Researcher: The target is CutA, a divalent-cation tolerance protein from a Bacteroidota bacterium. Its site combines loops at both ends of the chain with a partly helical surface.

Target sequence: MVETPDFALIYITCPNEEEAVRIARLVLERRLAACANIVPRVRSLYWWKGQLQDEGESLLFLKAPYSYYEEVEKLVRTHHPYQVPAIVRLPLTAGLEEYFRWIAAETSFDY

Starting minibinder, 71 residues: DIARELRIIEINLLHKEYGLLKRELVELMDALKATPEGSPENVSAKAKIKVVKAEMVRTQERIEELKAANQ

This is the structural model for those sequences.
């Protein structure tokens, strides 16, 4: 049995930087993530309804407790302009211990 | 060994429980903001928040205990 890691990186594509910031703020203000990093412009090539698309998008990366993914997904789905947004969780199997402690502290309910 | 594997299974279940508790906490906090200060709904939400926070602390403490036992 593989042990669930404590933390994850949540990867989200957004149509533009403005929407990435808007979604990030919704997640952060609920303490569902400790921080958000945004890549303002990426070139996305993907298959959609049998056609290869080539579009500009933004990337949103969230650092969060692993167990918060489902609530983040729910919040994002409610507020994301896409019908089927790309949202996935990547486990963080290692990292700077002090950084992980900071993630835990900022996503704690403690004031 | 079997004891180690059972502790890993429990850790994984506790992570799921912790996530569900966080979902409940977010819902209660949103409800708190939507109700008048001092109303029955507001007071009830505050009480439930205290309970959920206590459960989250106990859940995290149990996870750490099990992880330490597996070291």
């Amino acid at each position: 049995m593989v042990e669930t890691p404590d933390f994850a990186l949540i990867y989200i594509t957004c149509p533009n930087e403005e929407e990435a910031v808007r979604i990030a703020r919704l997640v952060l203000e609920r303490r569902l993530a400790a921080c958000a990093n945004i890549v303002p412009r990426v070139r996305s090539l993907y298959w959609w309804k049998g056609q290869l698309q080539d579009e500009g998008e933004s990337l949103l990366f969230l650092k969060a407790p692993y167990s918060y993914y489902e609530e983040v997904e729910k919040l994002v789905r409610t507020h994301h302009p896409y019908q089927v947004p790309a949202i996935v969780r990547l486990p963080l199997t290692a990292g700077l211990e002090e950084y992980f402690r900071w993630i835990a502290a900022e996503t704690s309910f403690d004031y | 060994d079997i004891a180690r594997e059972l502790r890993i299974i429990e850790i994984n279940l506790l992570h799921k429980e912790y996530g569900l508790l966080k979902r409940e906490l977010v819902e209660l906090m949103d409800a708190l903001k939507a109700t008048p200060e001092g109303s029955p709904e507001n007071v009830s939400a505050k009480a439930k928040i205290k309970v959920v926070k206590a459960e989250m602390v106990r859940t995290q403490e149990r996870i750490e205990e099990l992880k330490a036992a597996n070291q």

Modeller: All structures and outcomes here are predictions, so experiments might show something different. The binder's first helix meets target M1 to D6 through E5, I8, I9, I11, N12 and H15, then runs past target Y68, E71, L32 and R30. Its second helix reaches target F109 and D6. Each trial changes the parent, the best binder so far.

Researcher: Can I8R/N12D/S44V/M56G be regarded as beneficial for engaging the target?

Modeller: No, it is predicted to be detrimental. Binder D12 keeps a hydrogen bond to target T4 but loses asparagine's bonds to the V2 and T4 backbone, plausibly because aspartate lacks a side-chain donor. Binder G56 also gives up most packing against target F109. The parent stays.

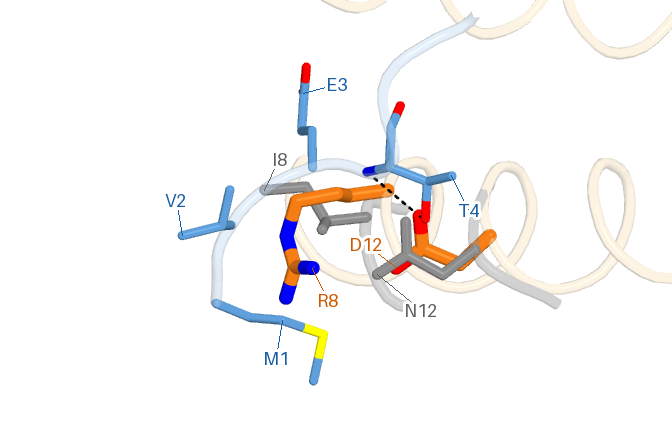
N12D and I8R are shown by target M1 to T4, with old side chains gray, new ones orange and target residues blue. Throughout, dashed lines are the polar contacts of just the one model drawn; only those that persist from model to model count as bonds in the text.

Researcher: Does binding survive I8H/R23K intact?

Modeller: No, predicted binding weakens greatly. In the parent, I8 rests against target M1 and E3, and R23 forms a salt bridge with target E71. The variant cannot be placed reliably, so its contacts are unknown.

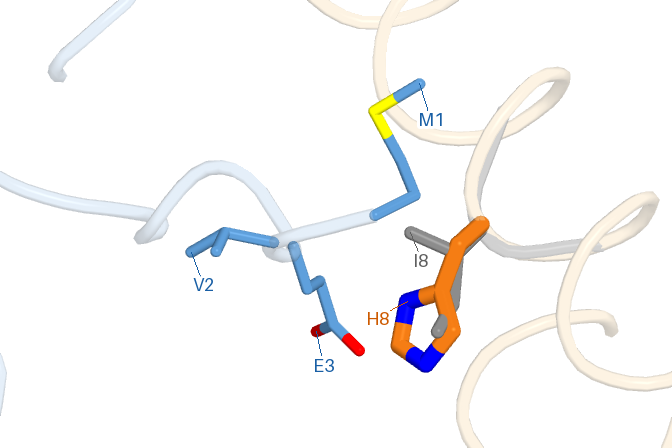
I8H is overlaid on the parent's pose beside target M1, V2 and E3.

Researcher: Might Y18L/K22M/V26I/Q60K be expected to bind more poorly?

Modeller: No, it is expected to bind better and becomes the parent. Binder M22 trades lysine's hydrogen bond to the target R30 backbone for wider packing, adding target E71 and F109 to L32 and Y68. A nonpolar chain may suit this largely hydrophobic patch, though no change is isolated. Binder L18, I26 and K60 make only glancing contact.

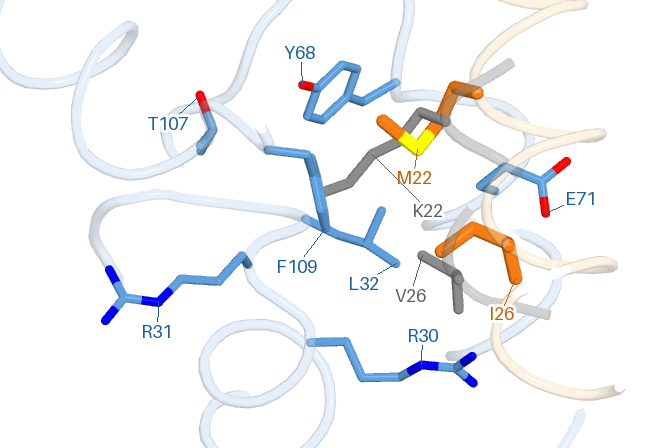
K22M and V26I are shown with target R30, L32, Y68, E71 and F109.

Researcher: Imagine the parent with only I8S/E17K added. How would its affinity compare?

Modeller: Predicted affinity is lower, so the parent stays. Binder S8 gains a hydrogen bond to target E3 but stops packing against M1, suggesting that the nonpolar contact matters more. Binder position 17 has no lasting contact either way.

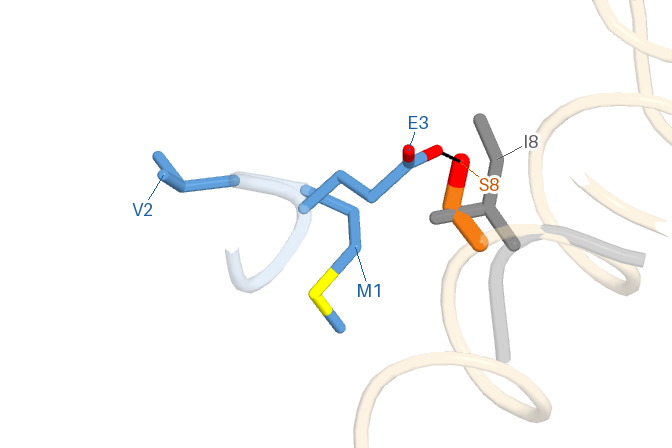
I8S is shown beside target M1, V2 and E3.

Researcher: I'm worried I8Y/K67V might wreck binding. Should I be?

Modeller: Yes, binding is predicted to worsen sharply, and no dependable pose emerges. Valine cannot keep binder K67's salt bridge to target D6, and tyrosine may be too bulky beside target M1.

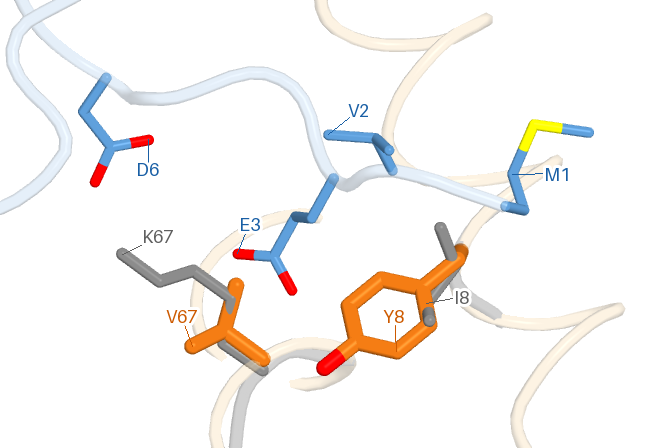
I8Y and K67V are overlaid on the parent's pose near target M1, E3 and D6.

Researcher: Can N12Q/K60L be considered beneficial?

Modeller: No, it is predicted to be very detrimental. The pose is uncertain, but a longer amide might misalign binder N12's hydrogen bonds to target V2 and T4. The parent's K60 only grazes target Y68 and S108.

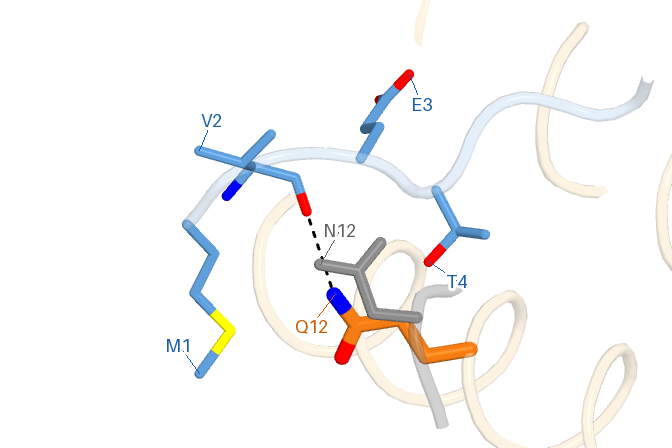
N12Q is shown with target M1 to T4.

Researcher: Does binding survive E17K/L28S intact?

Modeller: Yes, and it is predicted to improve, so both changes carry forward. Neither first-helix position has a steady target contact before or after, and binder R23 loses its salt bridge to target E71. The contacts do not explain this gain.

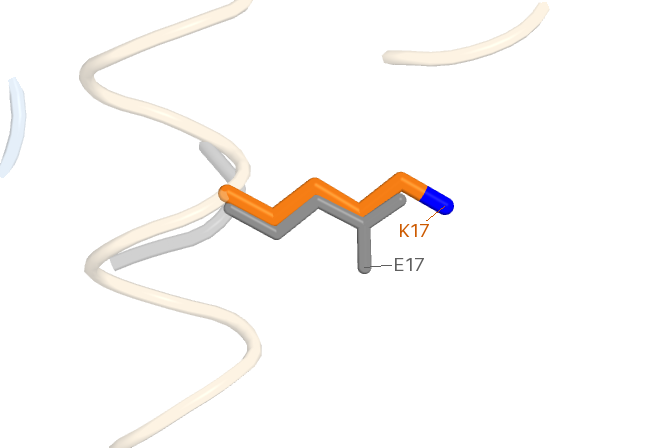
E17K is shown with no target residue near enough to draw.

Researcher: Might I8R/M22K bind more poorly?

Modeller: Yes, much poorer binding is expected. Binder R8 merely brushes target M1, where isoleucine packs against M1 and E3. Binder K22 regains the target R30 backbone but loses packing on E71 and F109. Both positions seem to prefer nonpolar side chains.

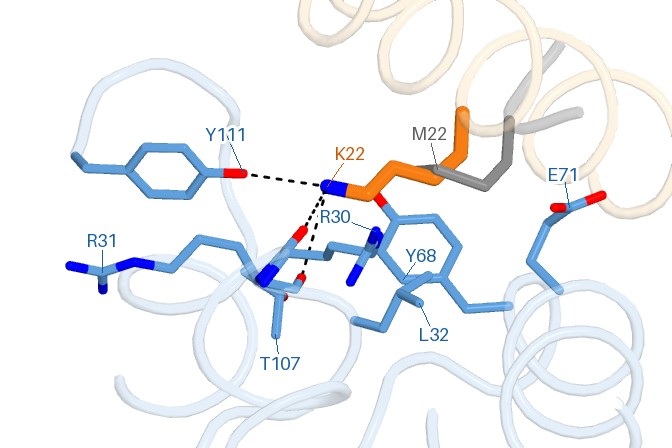
M22K is shown among target R30, L32, Y68 and E71.

Researcher: Imagine a version differing only by H15N/R23Y. How would its affinity compare?

Modeller: Computed affinity is far lower, with no trustworthy pose. The parent's H15 lies against target T4 and D6 and hydrogen-bonds to D6, which a shorter asparagine might not reach. Tyrosine also replaces a positive charge beside target E71.

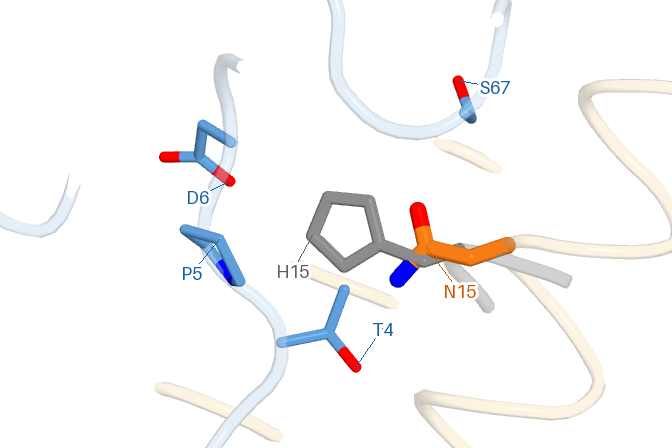
H15N is shown with target T4, P5, D6 and S67.

Researcher: Should I worry that L25R/I26A might wreck binding?

Modeller: Yes, binding is predicted to worsen. Binder R25 still leans on target F109, but A26 loses isoleucine's contact with target R30, and binder D30's salt bridge to that arginine disappears. Alanine may be too small to support this edge.

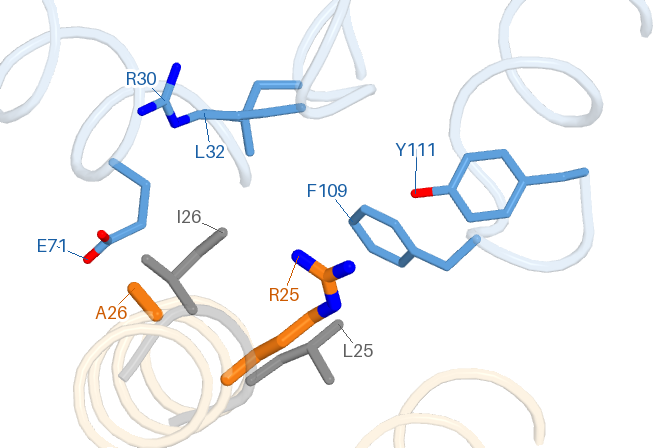
I26A and L25R are shown near target R30, L32, E71 and F109.

Researcher: Can I8W/I11K/K53M/K67T be regarded as beneficial?

Modeller: No, the prediction is strongly unfavorable and gives no reliable placement. Both ends of the parent's interface are altered: I8, I11 and K67 hold the target's N-terminal loop, while K53 meets target F109 and the Y111 backbone. No single change can be blamed.

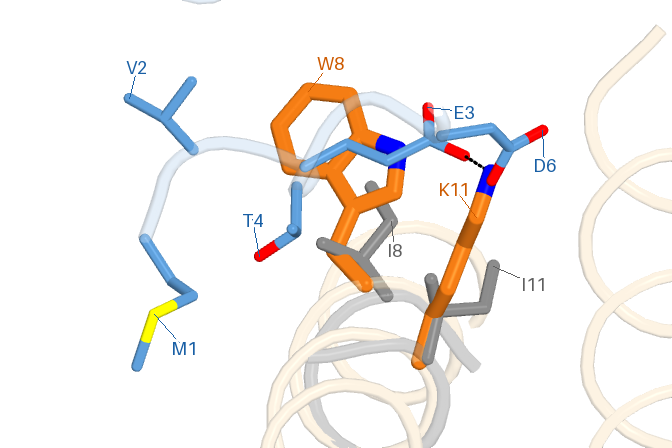
I8W and I11K are shown beside target M1 to T4 and D6.

Researcher: Does binding come through I8L/L18F intact?

Modeller: No, modelled binding weakens greatly. Leucine keeps binder position 8 nonpolar but alters its branching, and phenylalanine enlarges a residue that only skims target S67. Shape may matter, but without a credible pose the cause stays open.

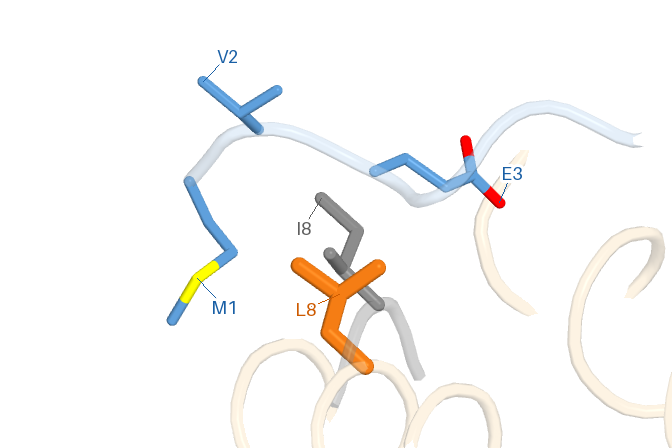
I8L is shown with target M1, V2 and E3.

Researcher: Might D30N/K53M/V57L/E64V bind more poorly?

Modeller: Yes, far poorer binding is expected. The binder shifts, and none of the new residues holds a steady contact. Binder D30's salt bridge to target R30 and binder K53's hold on target F109 and Y111 are gone, suggesting that they help position the helices.

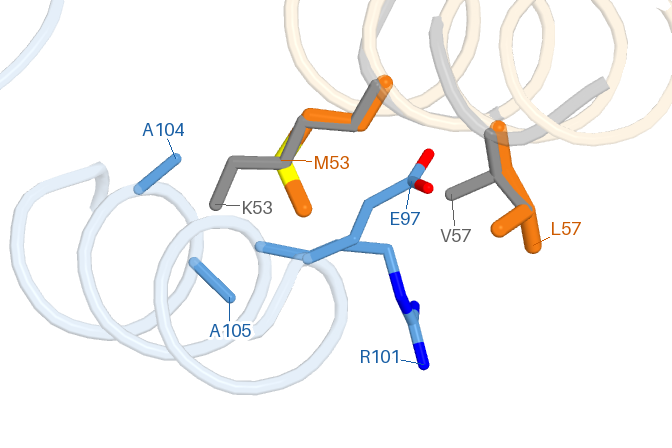
K53M and V57L are shown near target E97, R101, A104 and A105, with the old binder overlaid on the new pose.

Researcher: Suppose only I8N/M22F differs from the parent. How would affinity compare?

Modeller: It is predicted to be much lower, and the pose is unresolved. Asparagine may pack poorly against target M1, while a rigid ring may not fit where binder M22 lies among target L32, Y68, E71 and F109.

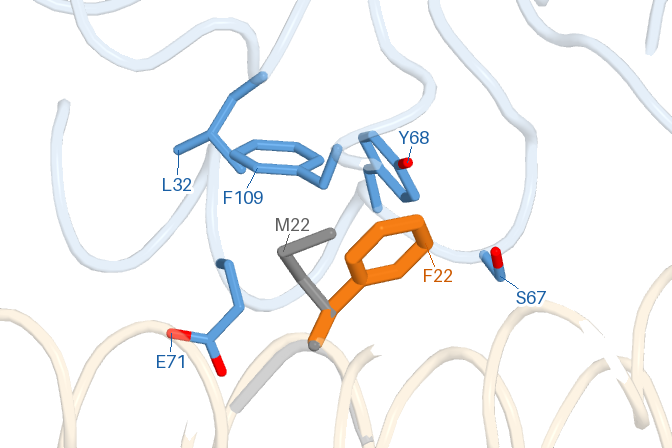
M22F is overlaid on the parent's pose among target L32, Y68, E71 and F109.

Researcher: I'm worried I8Q/M22T might ruin binding. Should I be?

Modeller: Yes, a large loss is predicted. Binder Q8 keeps its packing and adds hydrogen bonds to the target V2 and E3 backbone, but binder E5 loses its bond to target M1. Binder T22 loses target L32 and F109. The added bonds apparently cannot compensate.

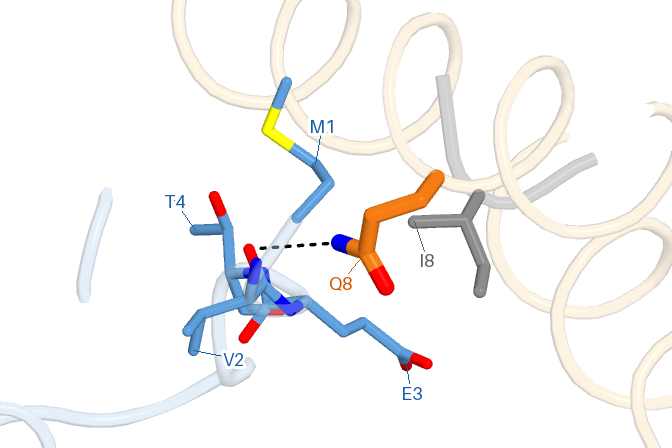
I8Q is shown beside target M1 to T4.

Researcher: Can E5M/N12Q/L25W/K53F count as beneficial?

Modeller: No, it is predicted to be severely detrimental, leaving no convincing pose. The parent's E5, N12 and K53 all hydrogen-bond to target backbone, which methionine and phenylalanine side chains are ill suited to do. Tryptophan might also crowd target F109.

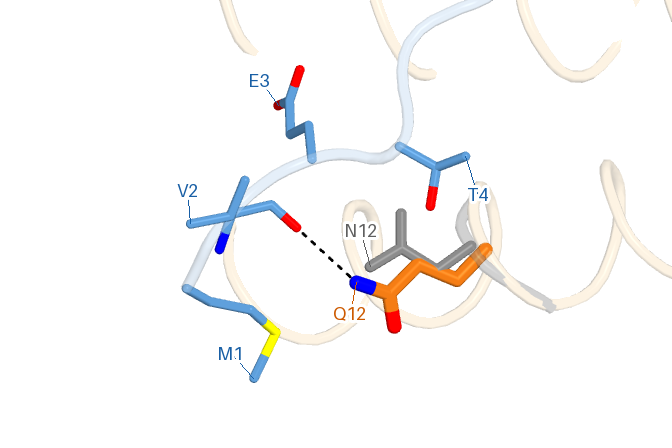
N12Q is shown alongside target M1 to T4.

Researcher: Does binding survive K60S/K67R intact?

Modeller: No, predicted binding falls steeply. Binder R67 keeps the salt bridge to target D6 and adds one to E3. However, binder S60 loses lysine's hydrogen bond to the target S108 backbone, and binder K53 loses its bond to target Y111. Reaching that C-terminal loop may outweigh an extra charge pair.

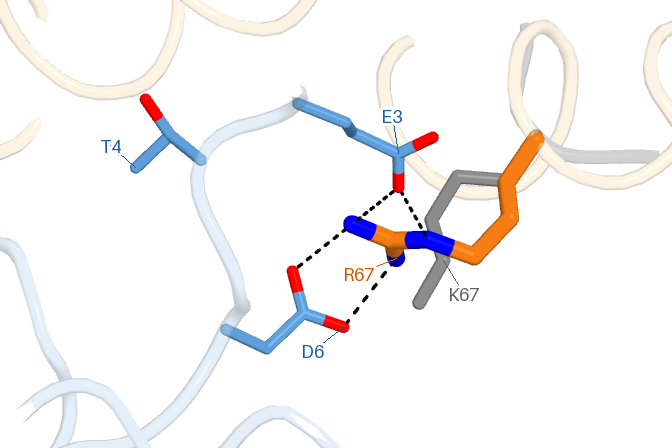
K67R is shown with target E3, T4 and D6.

Researcher: Might G19Q/I26Y bind more poorly?

Modeller: Yes, much poorer binding is expected. The parent's G19 grazes target S67, and its I26 rests on target R30. Larger residues could push the helix away, though the variant's placement is too uncertain to tell.

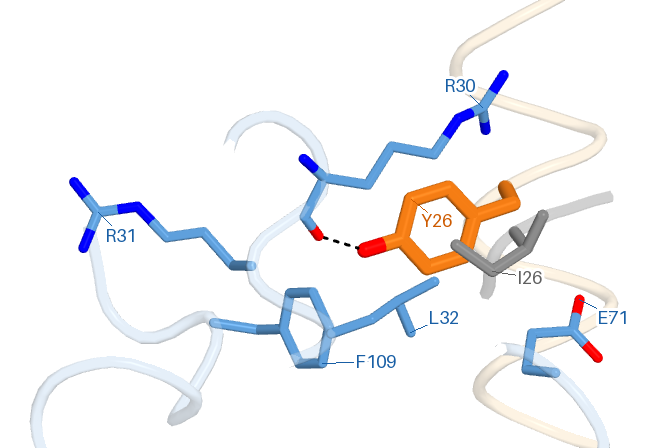
I26Y is shown near target R30, L32, E71 and F109.

Researcher: Imagine the parent with only M22V/V57R added. How would its affinity compare?

Modeller: Predicted affinity is higher, and both changes are kept. Binder R57 forms a salt bridge with target D110, which valine scarcely reaches. Binder V22 retains target Y68 and F109 while giving up L32 and E71, and binder M56 now meets target Y68. The charge pair plausibly helps, but the changes are not tested apart.

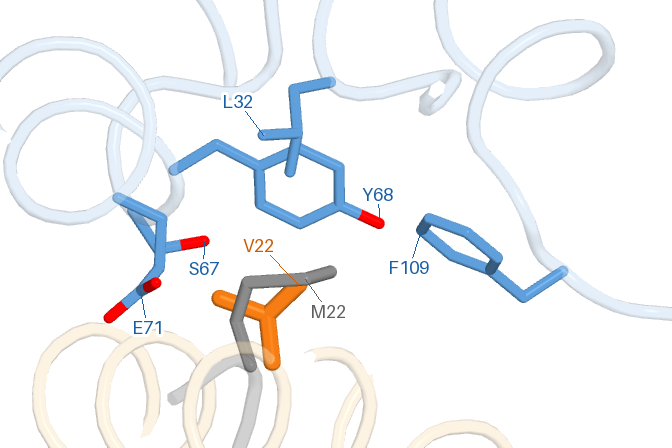
M22V is shown among target L32, Y68, E71 and F109.

Researcher: Which design is best overall?

Modeller: That last variant, which carries E17K/Y18L/K22V/V26I/L28S/V57R/Q60K and is predicted to bind far better than the start, with a confidently modelled interface.

Final sequence: DIARELRIIEINLLHKKLGLLVRELIESMDALKATPEGSPENVSAKAKIKVVKAEMRRTKERIEELKAANQ

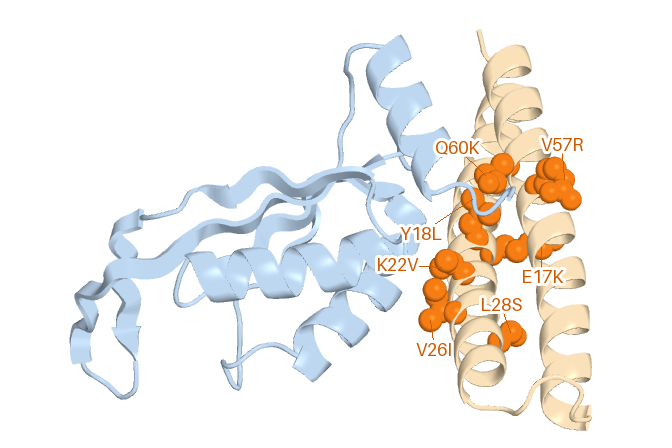
The whole final complex shows the target in pale blue, the binder in pale orange and side chains that differ from the start as orange spheres.

Researcher: What does this target want from a binder?

Modeller: Because changes come in groups, each preference is an inference. Along the target's N-terminal loop, the predictions favor nonpolar packing from binder I8, I9 and I11, hydrogen bonds from E5, N12 and H15, and a positive charge at 67 facing target D6.

In the middle, they favor moderately sized nonpolar residues against target L32, Y68 and F109: valine or methionine at binder position 22, supported by L25, I26, M29 and M56. Around that patch, they favor binder D30 opposite target R30, and long, positive binder K53, R57 and K60 reaching target F109, D110 and S108 respectively.

The predictions argue against replacing binder I8 or N12, putting aromatic or polar residues at 22, making 26 much smaller or larger, or removing the charged side chains that reach the target's terminal loops.